# Tuning a nanobody against a Bacillaceae DUF3006 protein

The surface this nanobody covers is mostly β-strand, bordered by loops and a little helix, and it mixes charged side chains with greasy ones. It belongs to a DUF3006 domain-containing protein from Bacillaceae, possibly shown here as a single domain.

The target: MKGVLDRIEDGKYAVIIAEEVNKQFVILKDRLPNESQVSDWFDLQVEGDKIIDIQFDQLTTREKEAQIKNTRQRVQRKKTGSKFKRKK

The starting nanobody: QVQLVESGGGLVQAGGSLRLSCAASGFTGPIPYSYWYRQAPGKEREWVAAIETESGKTRYADSVKGRFTISRDNAKNTVYLQMNSLKPEDTAVYYCNVLSKIDDLNFLFYWGQGTQVTVSA

The two are predicted to dock like this:
């Protein structure tokens, strides 16, 4: 199944979200392949609440990066107009 | 069976205090971290405090530093949130959250049911 690296908790724990089954998995970040980054996608083999195998999914990662880039560009133009330059 | 049982919520006047408890039972593995979160009506759930079980190291959201104290009784497997100098802005459902180790390489978050805290002006 497909999972995405959502975040690293406490510098140690990788939180991986599998939206297809509406579940999250938590593993030691050292199990992540190839210097993984937040928003990278993976092919997962799972048993219950455990990840038994995880492999980087380059094709899905590139597809999702392109989708995020296009959305971010549209949102950033609107936000630069006012919203995210609000008070700090 | 795994359970997190929260208690100690209620109605209190501004400036008052409450102590929340979260008793963990049925866990077969260690609990390296425990957390408190809260959710006010119409807002996203936000992190409040964290405690690391073995070290006792604590962390707090800026909005509660100096007023709230997270602690843990390892013998009772219970985490607490002492809330002092309460403000109306602290009104929310408070959730206990723990990270449980399920094997050498896998972990799982568990959430409590939530307890209502209401701070009147």
């Amino acid at each position: 199944m497909k999972g995405v690296l959502d975040r690293i908790e406490d510098g140690k724990y990788a939180v991986i979200i599998a939206e297809e089954v509406n579940k999250q998995f938590v593993i030691l970040k050292d199990r992540l392949p190839n210097e993984s980054q937040v928003s990278d996608w993976f092919d997962l083999q799972v048993e219950g609440d455990k990840i038994i195998d995880i492999q980087f999914d380059q094709l899905t990662t590139r597809e999702k990066e392109a989708q995020i880039k296009n959305t971010r560009q549209r949102v950033q133009r609107k936000k630069t107009g006012s919203k995210f330059k609000r008070k700090k | 069976q795994v359970q997190l049982v929260e208690s100690g919520g209620g109605l209190v006047q501004a400036g008052g205090s409450l102590r929340l408890s979260c008793a963990a039972s049925g866990f077969t593995g260690p609990i390296p971290y425990s957390y408190w979160y809260r959710q006010a009506p119409g807002k996203e759930r936000e992190w409040v405090a964290a405690i690391e079980t073995e070290s006792g190291k604590t962390r707090y959201a800026d909005s509660v530093k100096g007023r709230f104290t997270i602690s843990r009784d390892n013998a009772k497997n219970t985490v607490y949130l002492q809330m002092n100098s309460l403000k109306p802005e602290d009104t929310a459902v408070y959730y206990c959250n723990v990270l449980s180790k399920i094997d050498d390489l896998n972990f799982l978050f568990y959430w409590g049911q939530g307890t209502q805290v209401t701070v009147s002006a």

Residues are numbered sequentially along each chain, without an antibody numbering scheme. Every structure and every change in binding described here is a prediction, not a measurement. Each round mutates the baseline, the best design so far.

## Round 1: L105→W

The starting nanobody cannot be placed reliably on the target, so L105, in its CDR3 loop, has no known partners. What happens when this leucine becomes tryptophan?

The mutant is predicted to bind better and becomes the baseline. W105 lies against target I27, L28, R31, I51, I52 and I54, and its backbone hydrogen-bonds to that of L28. The broad indole ring probably anchors the loop on this largely hydrophobic patch.

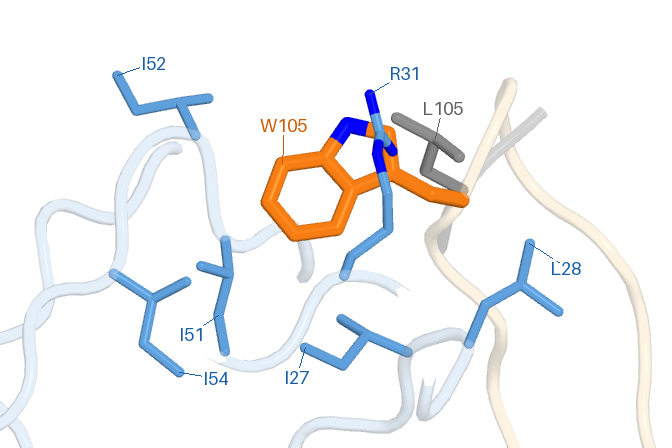
L105→W near target I27, L28, R31, I51, I52 and I54, with the old side chain gray, the new one orange and target residues blue. In every panel, a dashed line is a polar contact in that particular model; the text goes by what most predictions agree on, which may be fewer bonds.

## Round 2: F107→L and F109→I

In CDR3, F107 rests on target Y13, V26, I27 and L28 and shares a backbone hydrogen bond with V26, while F109 also leans on V26. How do aliphatic side chains compare with these two rings?

Computed binding goes down, and the pose becomes uncertain. Smaller, branched groups may cover the strands less well than flat rings, but the two mutations cannot be judged separately here.

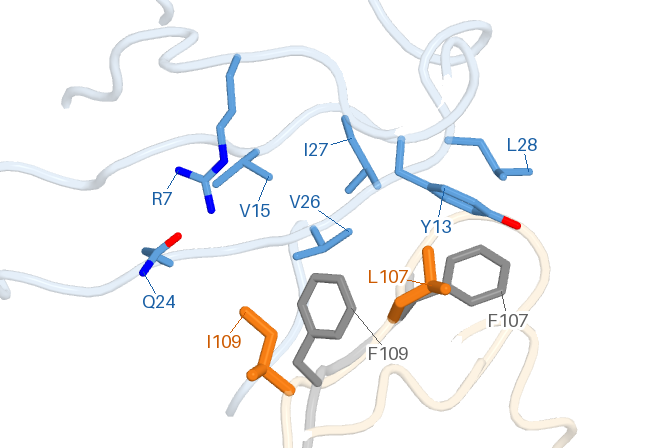
F107→L and F109→I near target Y13, V15, V26, I27 and L28.

## Round 3: F109→A

With the baseline unchanged, the nanobody's F109 still sits against target V26. What does trimming it to a methyl group do?

The result is far inferior by the score, with no dependable pose. Alanine presumably leaves bare the hydrophobic surface that the ring covered.

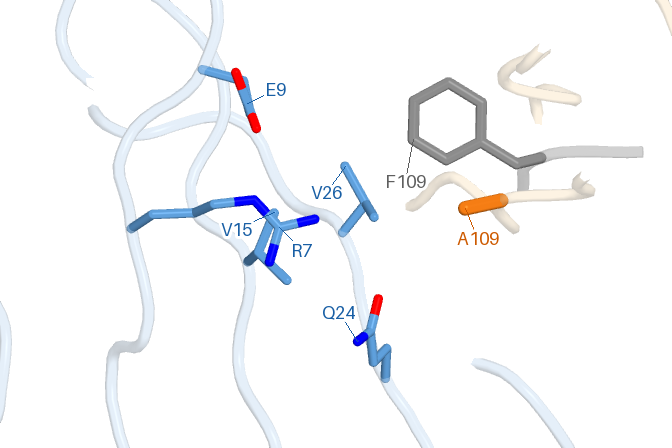
F109→A near target R7, E9, V15, Q24 and V26.

## Round 4: N106→L

N106 of CDR3 touches target K50 and hydrogen-bonds to the backbone of target I51. How does leucine, similar in size but nonpolar, fare there?

It is predicted to bind much worse, and the nanobody no longer has a clear placement. A leucine side chain cannot form hydrogen bonds, so it may leave the target's backbone without a partner.

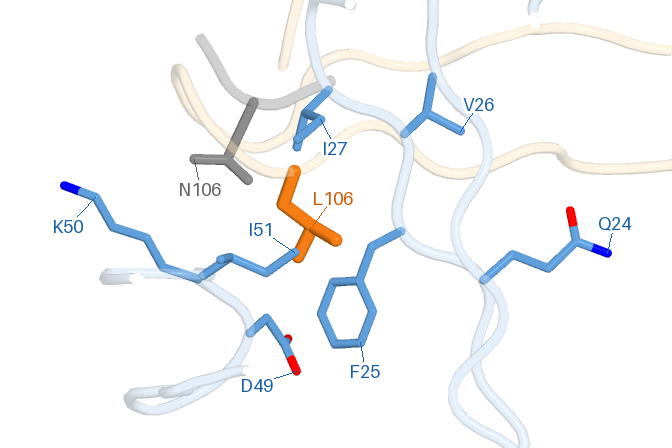
N106→L near target V26, I27, D49, K50 and I51.

## Round 5: Y35→F and N106→D

Y35, in CDR1, hydrogen-bonds to target D10, and N106 meets target K50 and the I51 backbone. What follows when the first loses its hydroxyl and the second gains a negative charge?

Computed binding falls sharply, leaving no trustworthy pose. Phenylalanine cannot donate the hydrogen bond to D10, and aspartate puts a charge beside the target's backbone. Either or both could be responsible.

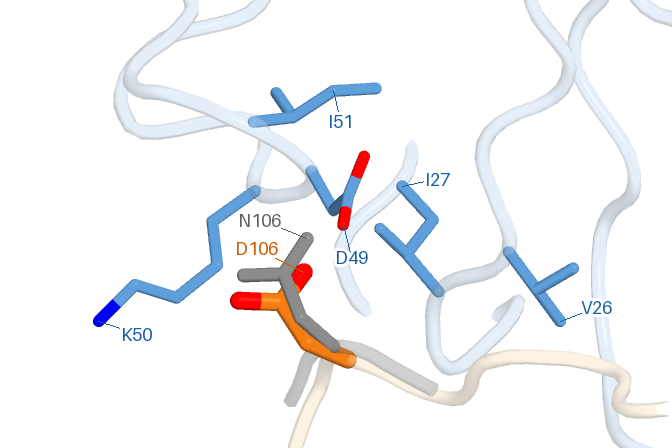
N106→D, laid onto the earlier design's pose, near target V26, I27, D49, K50 and I51.

## Round 6: R59→A

From CDR2, R59 forms a salt bridge with target D10. What is the effect of cutting it back to alanine?

This variant is inferior by the score. The pose shifts, A59 ends up against target F84, and the nanobody's F107 loses touch with target I27. A long, positive side chain may help orient the nanobody near the acidic D10.

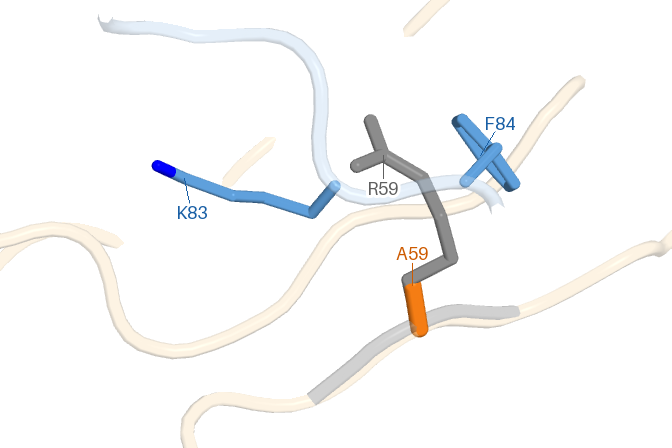
R59→A near target K83 and F84, with the old binder laid onto the new pose.

## Round 7: F107→K

The nanobody's F107 spans target Y13, V26, I27 and L28. How does lysine, with a long carbon chain and a charged tip, do in its place?

Predicted binding is far worse, and no convincing pose emerges. The likely costs are the missing ring and a charge brought onto a mostly nonpolar patch.

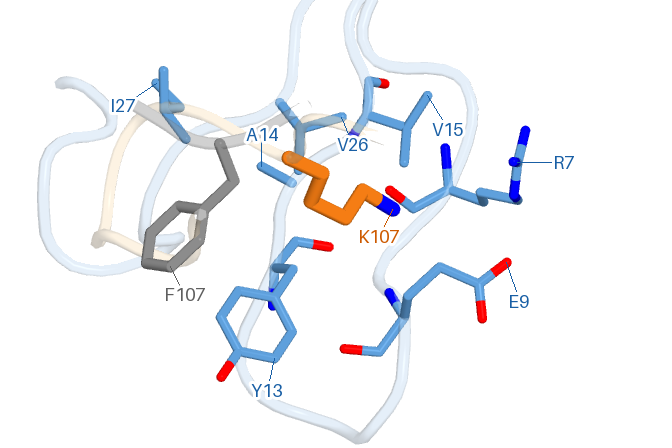
F107→K, laid onto the earlier design's pose, near target Y13, V15, V26 and I27.

## Round 8: Y33→T

Y33 in CDR1 presses against target D10 and Y13. What happens with the much smaller threonine?

Computed binding goes up, and T33 joins W105 in the baseline. Threonine only grazes the same two residues, so less contact accompanies a better prediction. The tyrosine may have crowded this edge of the interface, though the contacts alone do not show that.

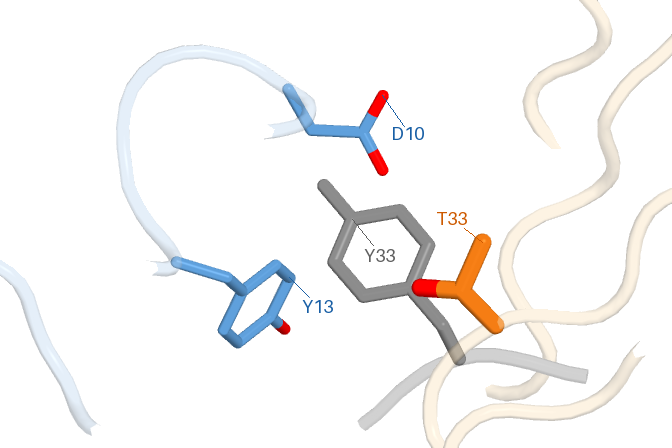
Y33→T beside target D10 and Y13.

## Round 9: I102→F

I102 of CDR3 lies along target D49 and K50. How does a larger, aromatic side chain compare?

The mutant is predicted to bind worse. F102 touches the same pair, but the nanobody's L108 loses its contact with D49. The ring seems to disturb nearby packing without finding new partners.

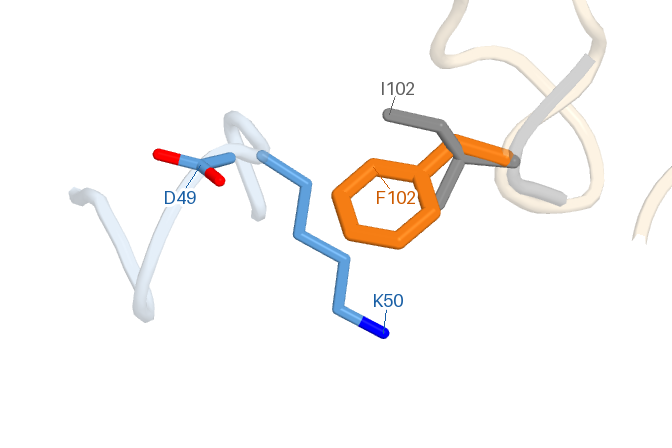
I102→F beside target D49 and K50.

## Round 10: R59→K

The nanobody's R59 pairs with target D10. Lysine is also positive, but it is a little shorter and ends in a single amine, so does the swap matter?

Computed binding is about the same, and the baseline keeps arginine. K59 makes no consistent contact with the target, which suggests that the salt bridge itself is dispensable. Since alanine did worse in an earlier baseline, length or general positive charge may be what counts.

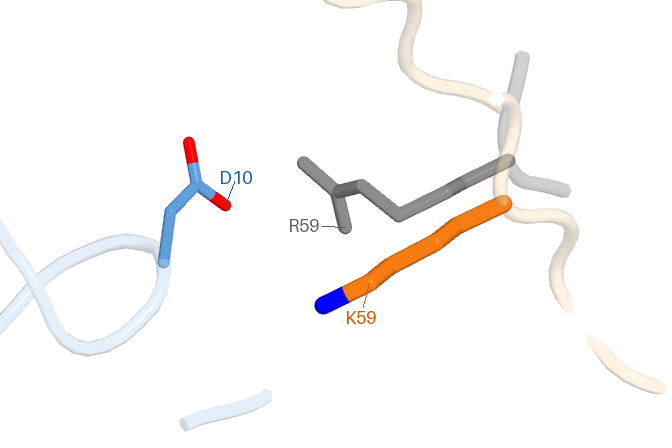
R59→K near target D10.

## Round 11: F107→V

F107 covers target Y13, V26, I27 and L28 and bonds to the V26 backbone. What does valine, a hydrophobic residue common in strands, do here?

By the score, it is greatly inferior. V107 retains Y13, V26 and the backbone hydrogen bond but no longer reaches I27 or L28, and the nanobody's L108 comes away from target D49. The backbone bond apparently cannot make up for a side chain that covers so little.

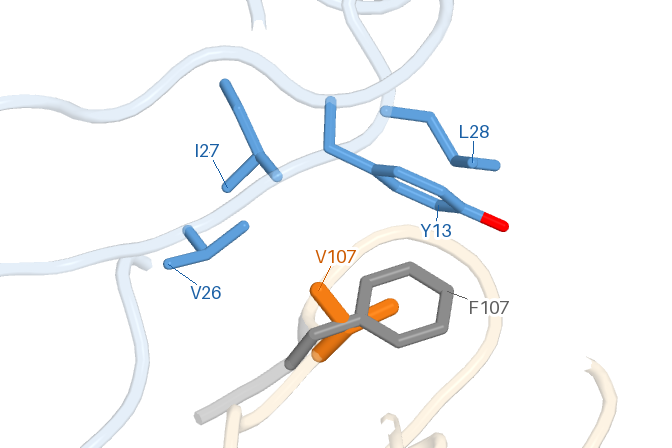
F107→V near target Y13, V26, I27 and L28.

## Round 12: D104→E and L108→I

In CDR3, D104 only brushes target L28, and L108 rests on target D49. What comes of lengthening the acid and moving the leucine's branch closer to the backbone?

The pair is predicted to bind better, and both mutations enter the baseline. E104 and I108 keep much the same contacts as their predecessors. Elsewhere, W105 loses target I27, I51 and I52, and framework R45 comes close to the like-charged target R7. These changes do not explain the gain, and neither mutation can be credited alone.

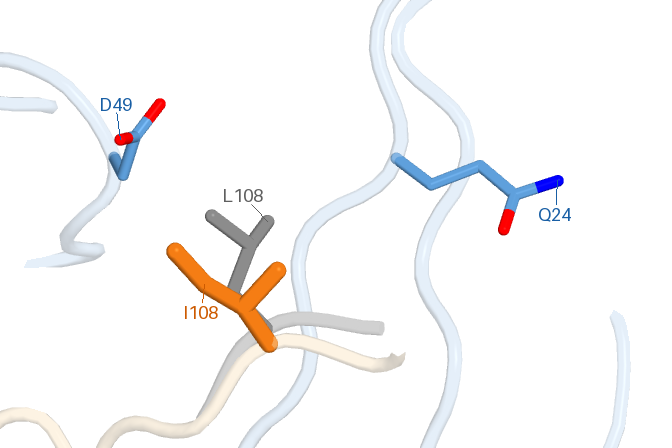
L108→I near target Q24 and D49.

## Round 13: I102→V

The nanobody's I102 touches both target D49 and K50. What difference does removing one carbon make?

Computed binding drops. V102 holds on to K50 but loses D49. With phenylalanine also worse, this spot appears to suit a side chain of isoleucine's size.

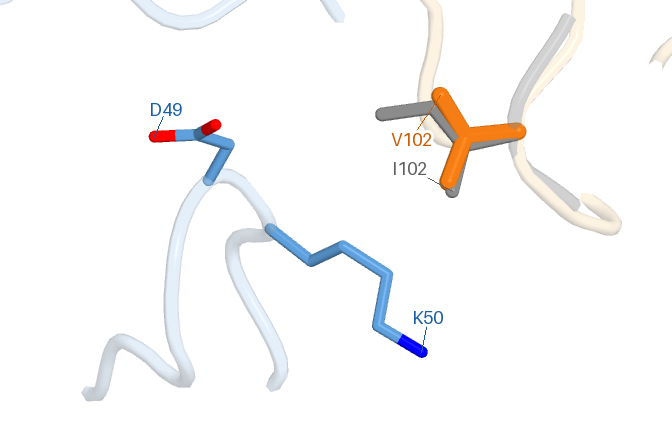
I102→V beside target D49 and K50.

## Round 14: T33→Y

T33 makes only glancing contact with target D10 and Y13. How does the original tyrosine behave now that E104 and I108 are present?

The reversal is inferior by the score. Y33 presses on D10 and Y13 again, and the pose moves. The nanobody gains a salt bridge from E52 to target K12, plus contacts from D103 to target K50 and from F107 to target I27. Its R45 leaves target R7, but framework Y37 loses a hydrogen bond to target E9. Threonine has now come out ahead in two backgrounds, perhaps because it lets the nanobody sit more comfortably.

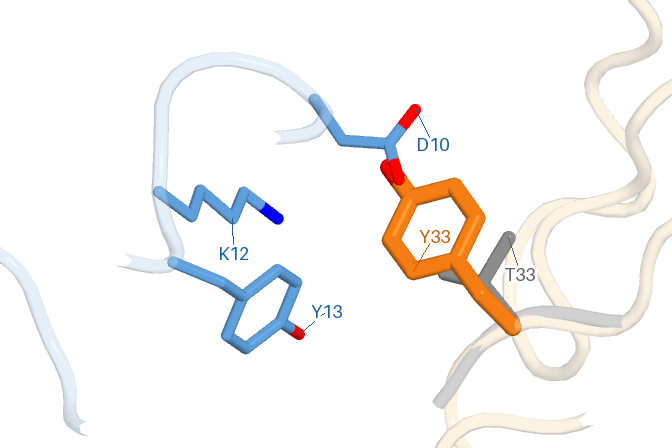
T33→Y near target D10, K12 and Y13, with the old binder laid onto the new pose.

## Round 15: N106→R

The nanobody's N106 sits against target K50 and bonds to the I51 backbone. With acidic target residues also nearby, how does arginine fare?

It is predicted to bind far worse, and the placement becomes unreliable. Arginine is probably too long to reproduce asparagine's hydrogen bond, and its charge may be repelled by K50.

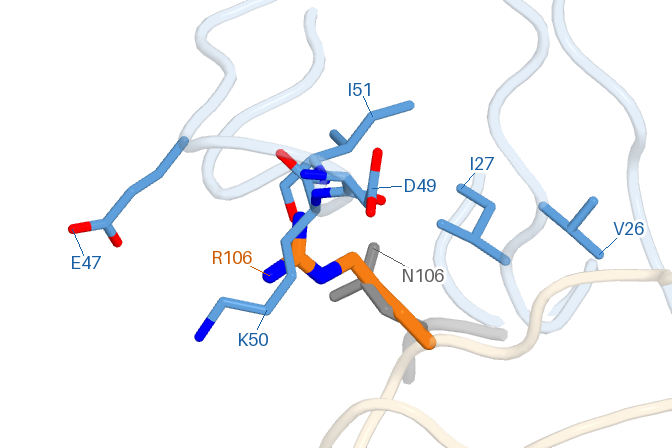
N106→R, laid onto the earlier design's pose, near target E47, D49, K50 and I51.

## Round 16: N106→D

Aspartate has nearly the shape of N106, which meets target K50 and the I51 backbone. What does it do without an accompanying mutation at position 35?

Computed binding goes down, although a pose is retained. D106 keeps both contacts and adds a salt bridge to target R31, while the nanobody's R45 moves away from target R7. The contacts do not account for the loss. One possibility is that stripping water from the charge costs more than the salt bridge returns.

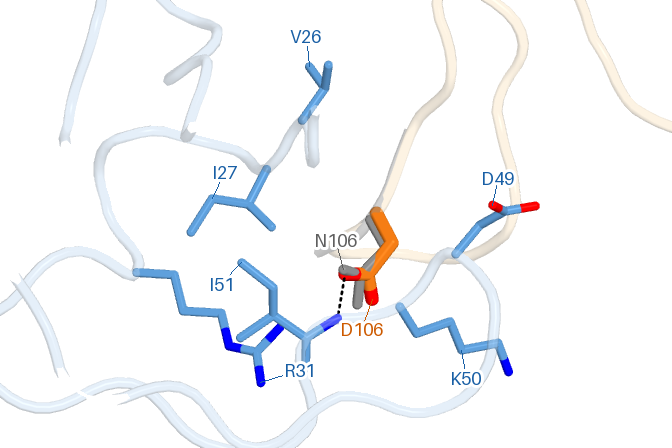
N106→D near target R31, D49, K50 and I51.

## Round 17: F107→M

In this baseline, F107 lies on target Y13, V26 and L28 and bonds to the V26 backbone. How does methionine, long, flexible and hydrophobic, compare?

Predicted binding is much worse, even though M107 preserves all those contacts. The nanobody's W105 also regains target I27 and I51, its E52 pairs with target K12, and its R45 leaves target R7. Nothing in that pattern explains the drop, but every substitution tried at 107 fits a preference for a flat, rigid ring.

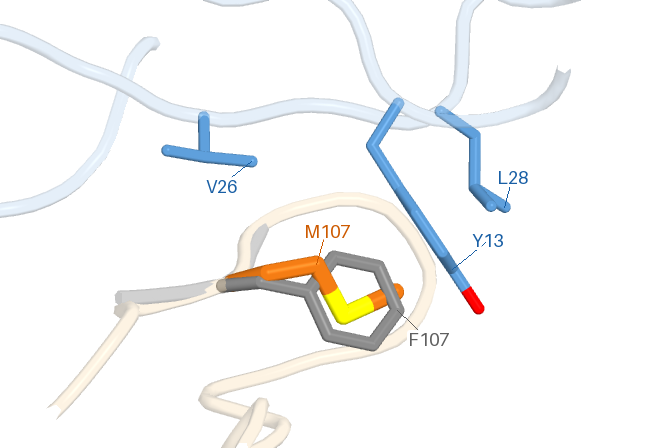
F107→M beside target Y13, V26 and L28.

## What this target wants from a binder

The best design overall comes from round 12 and carries Y33→T, D104→E, L105→W and L108→I. It is predicted to bind far better than the starting nanobody, with moderate confidence in the modelled interface.

Its sequence: QVQLVESGGGLVQAGGSLRLSCAASGFTGPIPTSYWYRQAPGKEREWVAAIETESGKTRYADSVKGRFTISRDNAKNTVYLQMNSLKPEDTAVYYCNVLSKIDEWNFIFYWGQGTQVTVSA

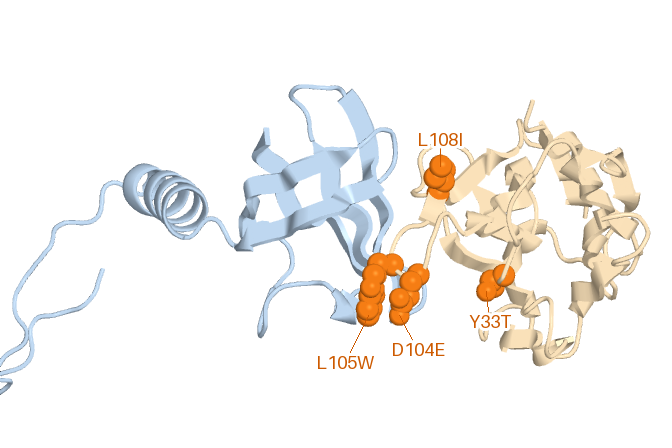
The final complex, with the target pale blue, the nanobody pale orange and the side chains that differ from the start as orange spheres.

The predictions favor a CDR3 that lies along the target's V26–L28 strand, held by backbone hydrogen bonds from positions 105 and 107 and by aromatic side chains. W105 covers target L28 and R31, F107 covers Y13, V26 and L28, and F109 covers E9, Y13, V15 and V26. Between the rings, position 106 does best as the short, neutral, polar asparagine, bonded to the target's I51 backbone. Isoleucine is the preferred size at 102, against target D49 and K50, while E104 and I108 are supported only as a pair.

Around the target's acidic E9 and D10, the model places hydrogen bonds from the nanobody's Y37 and Y35, neither of which was mutated alone. Here the predictions favor the small threonine at 33 and either arginine or lysine at 59.

They argue against replacing the rings at 107 and 109, putting a charged or greasy residue at 106, changing the size of 102, restoring bulk at 33, or stripping 59 to alanine. An extra contact or salt bridge does not by itself raise computed binding on this surface.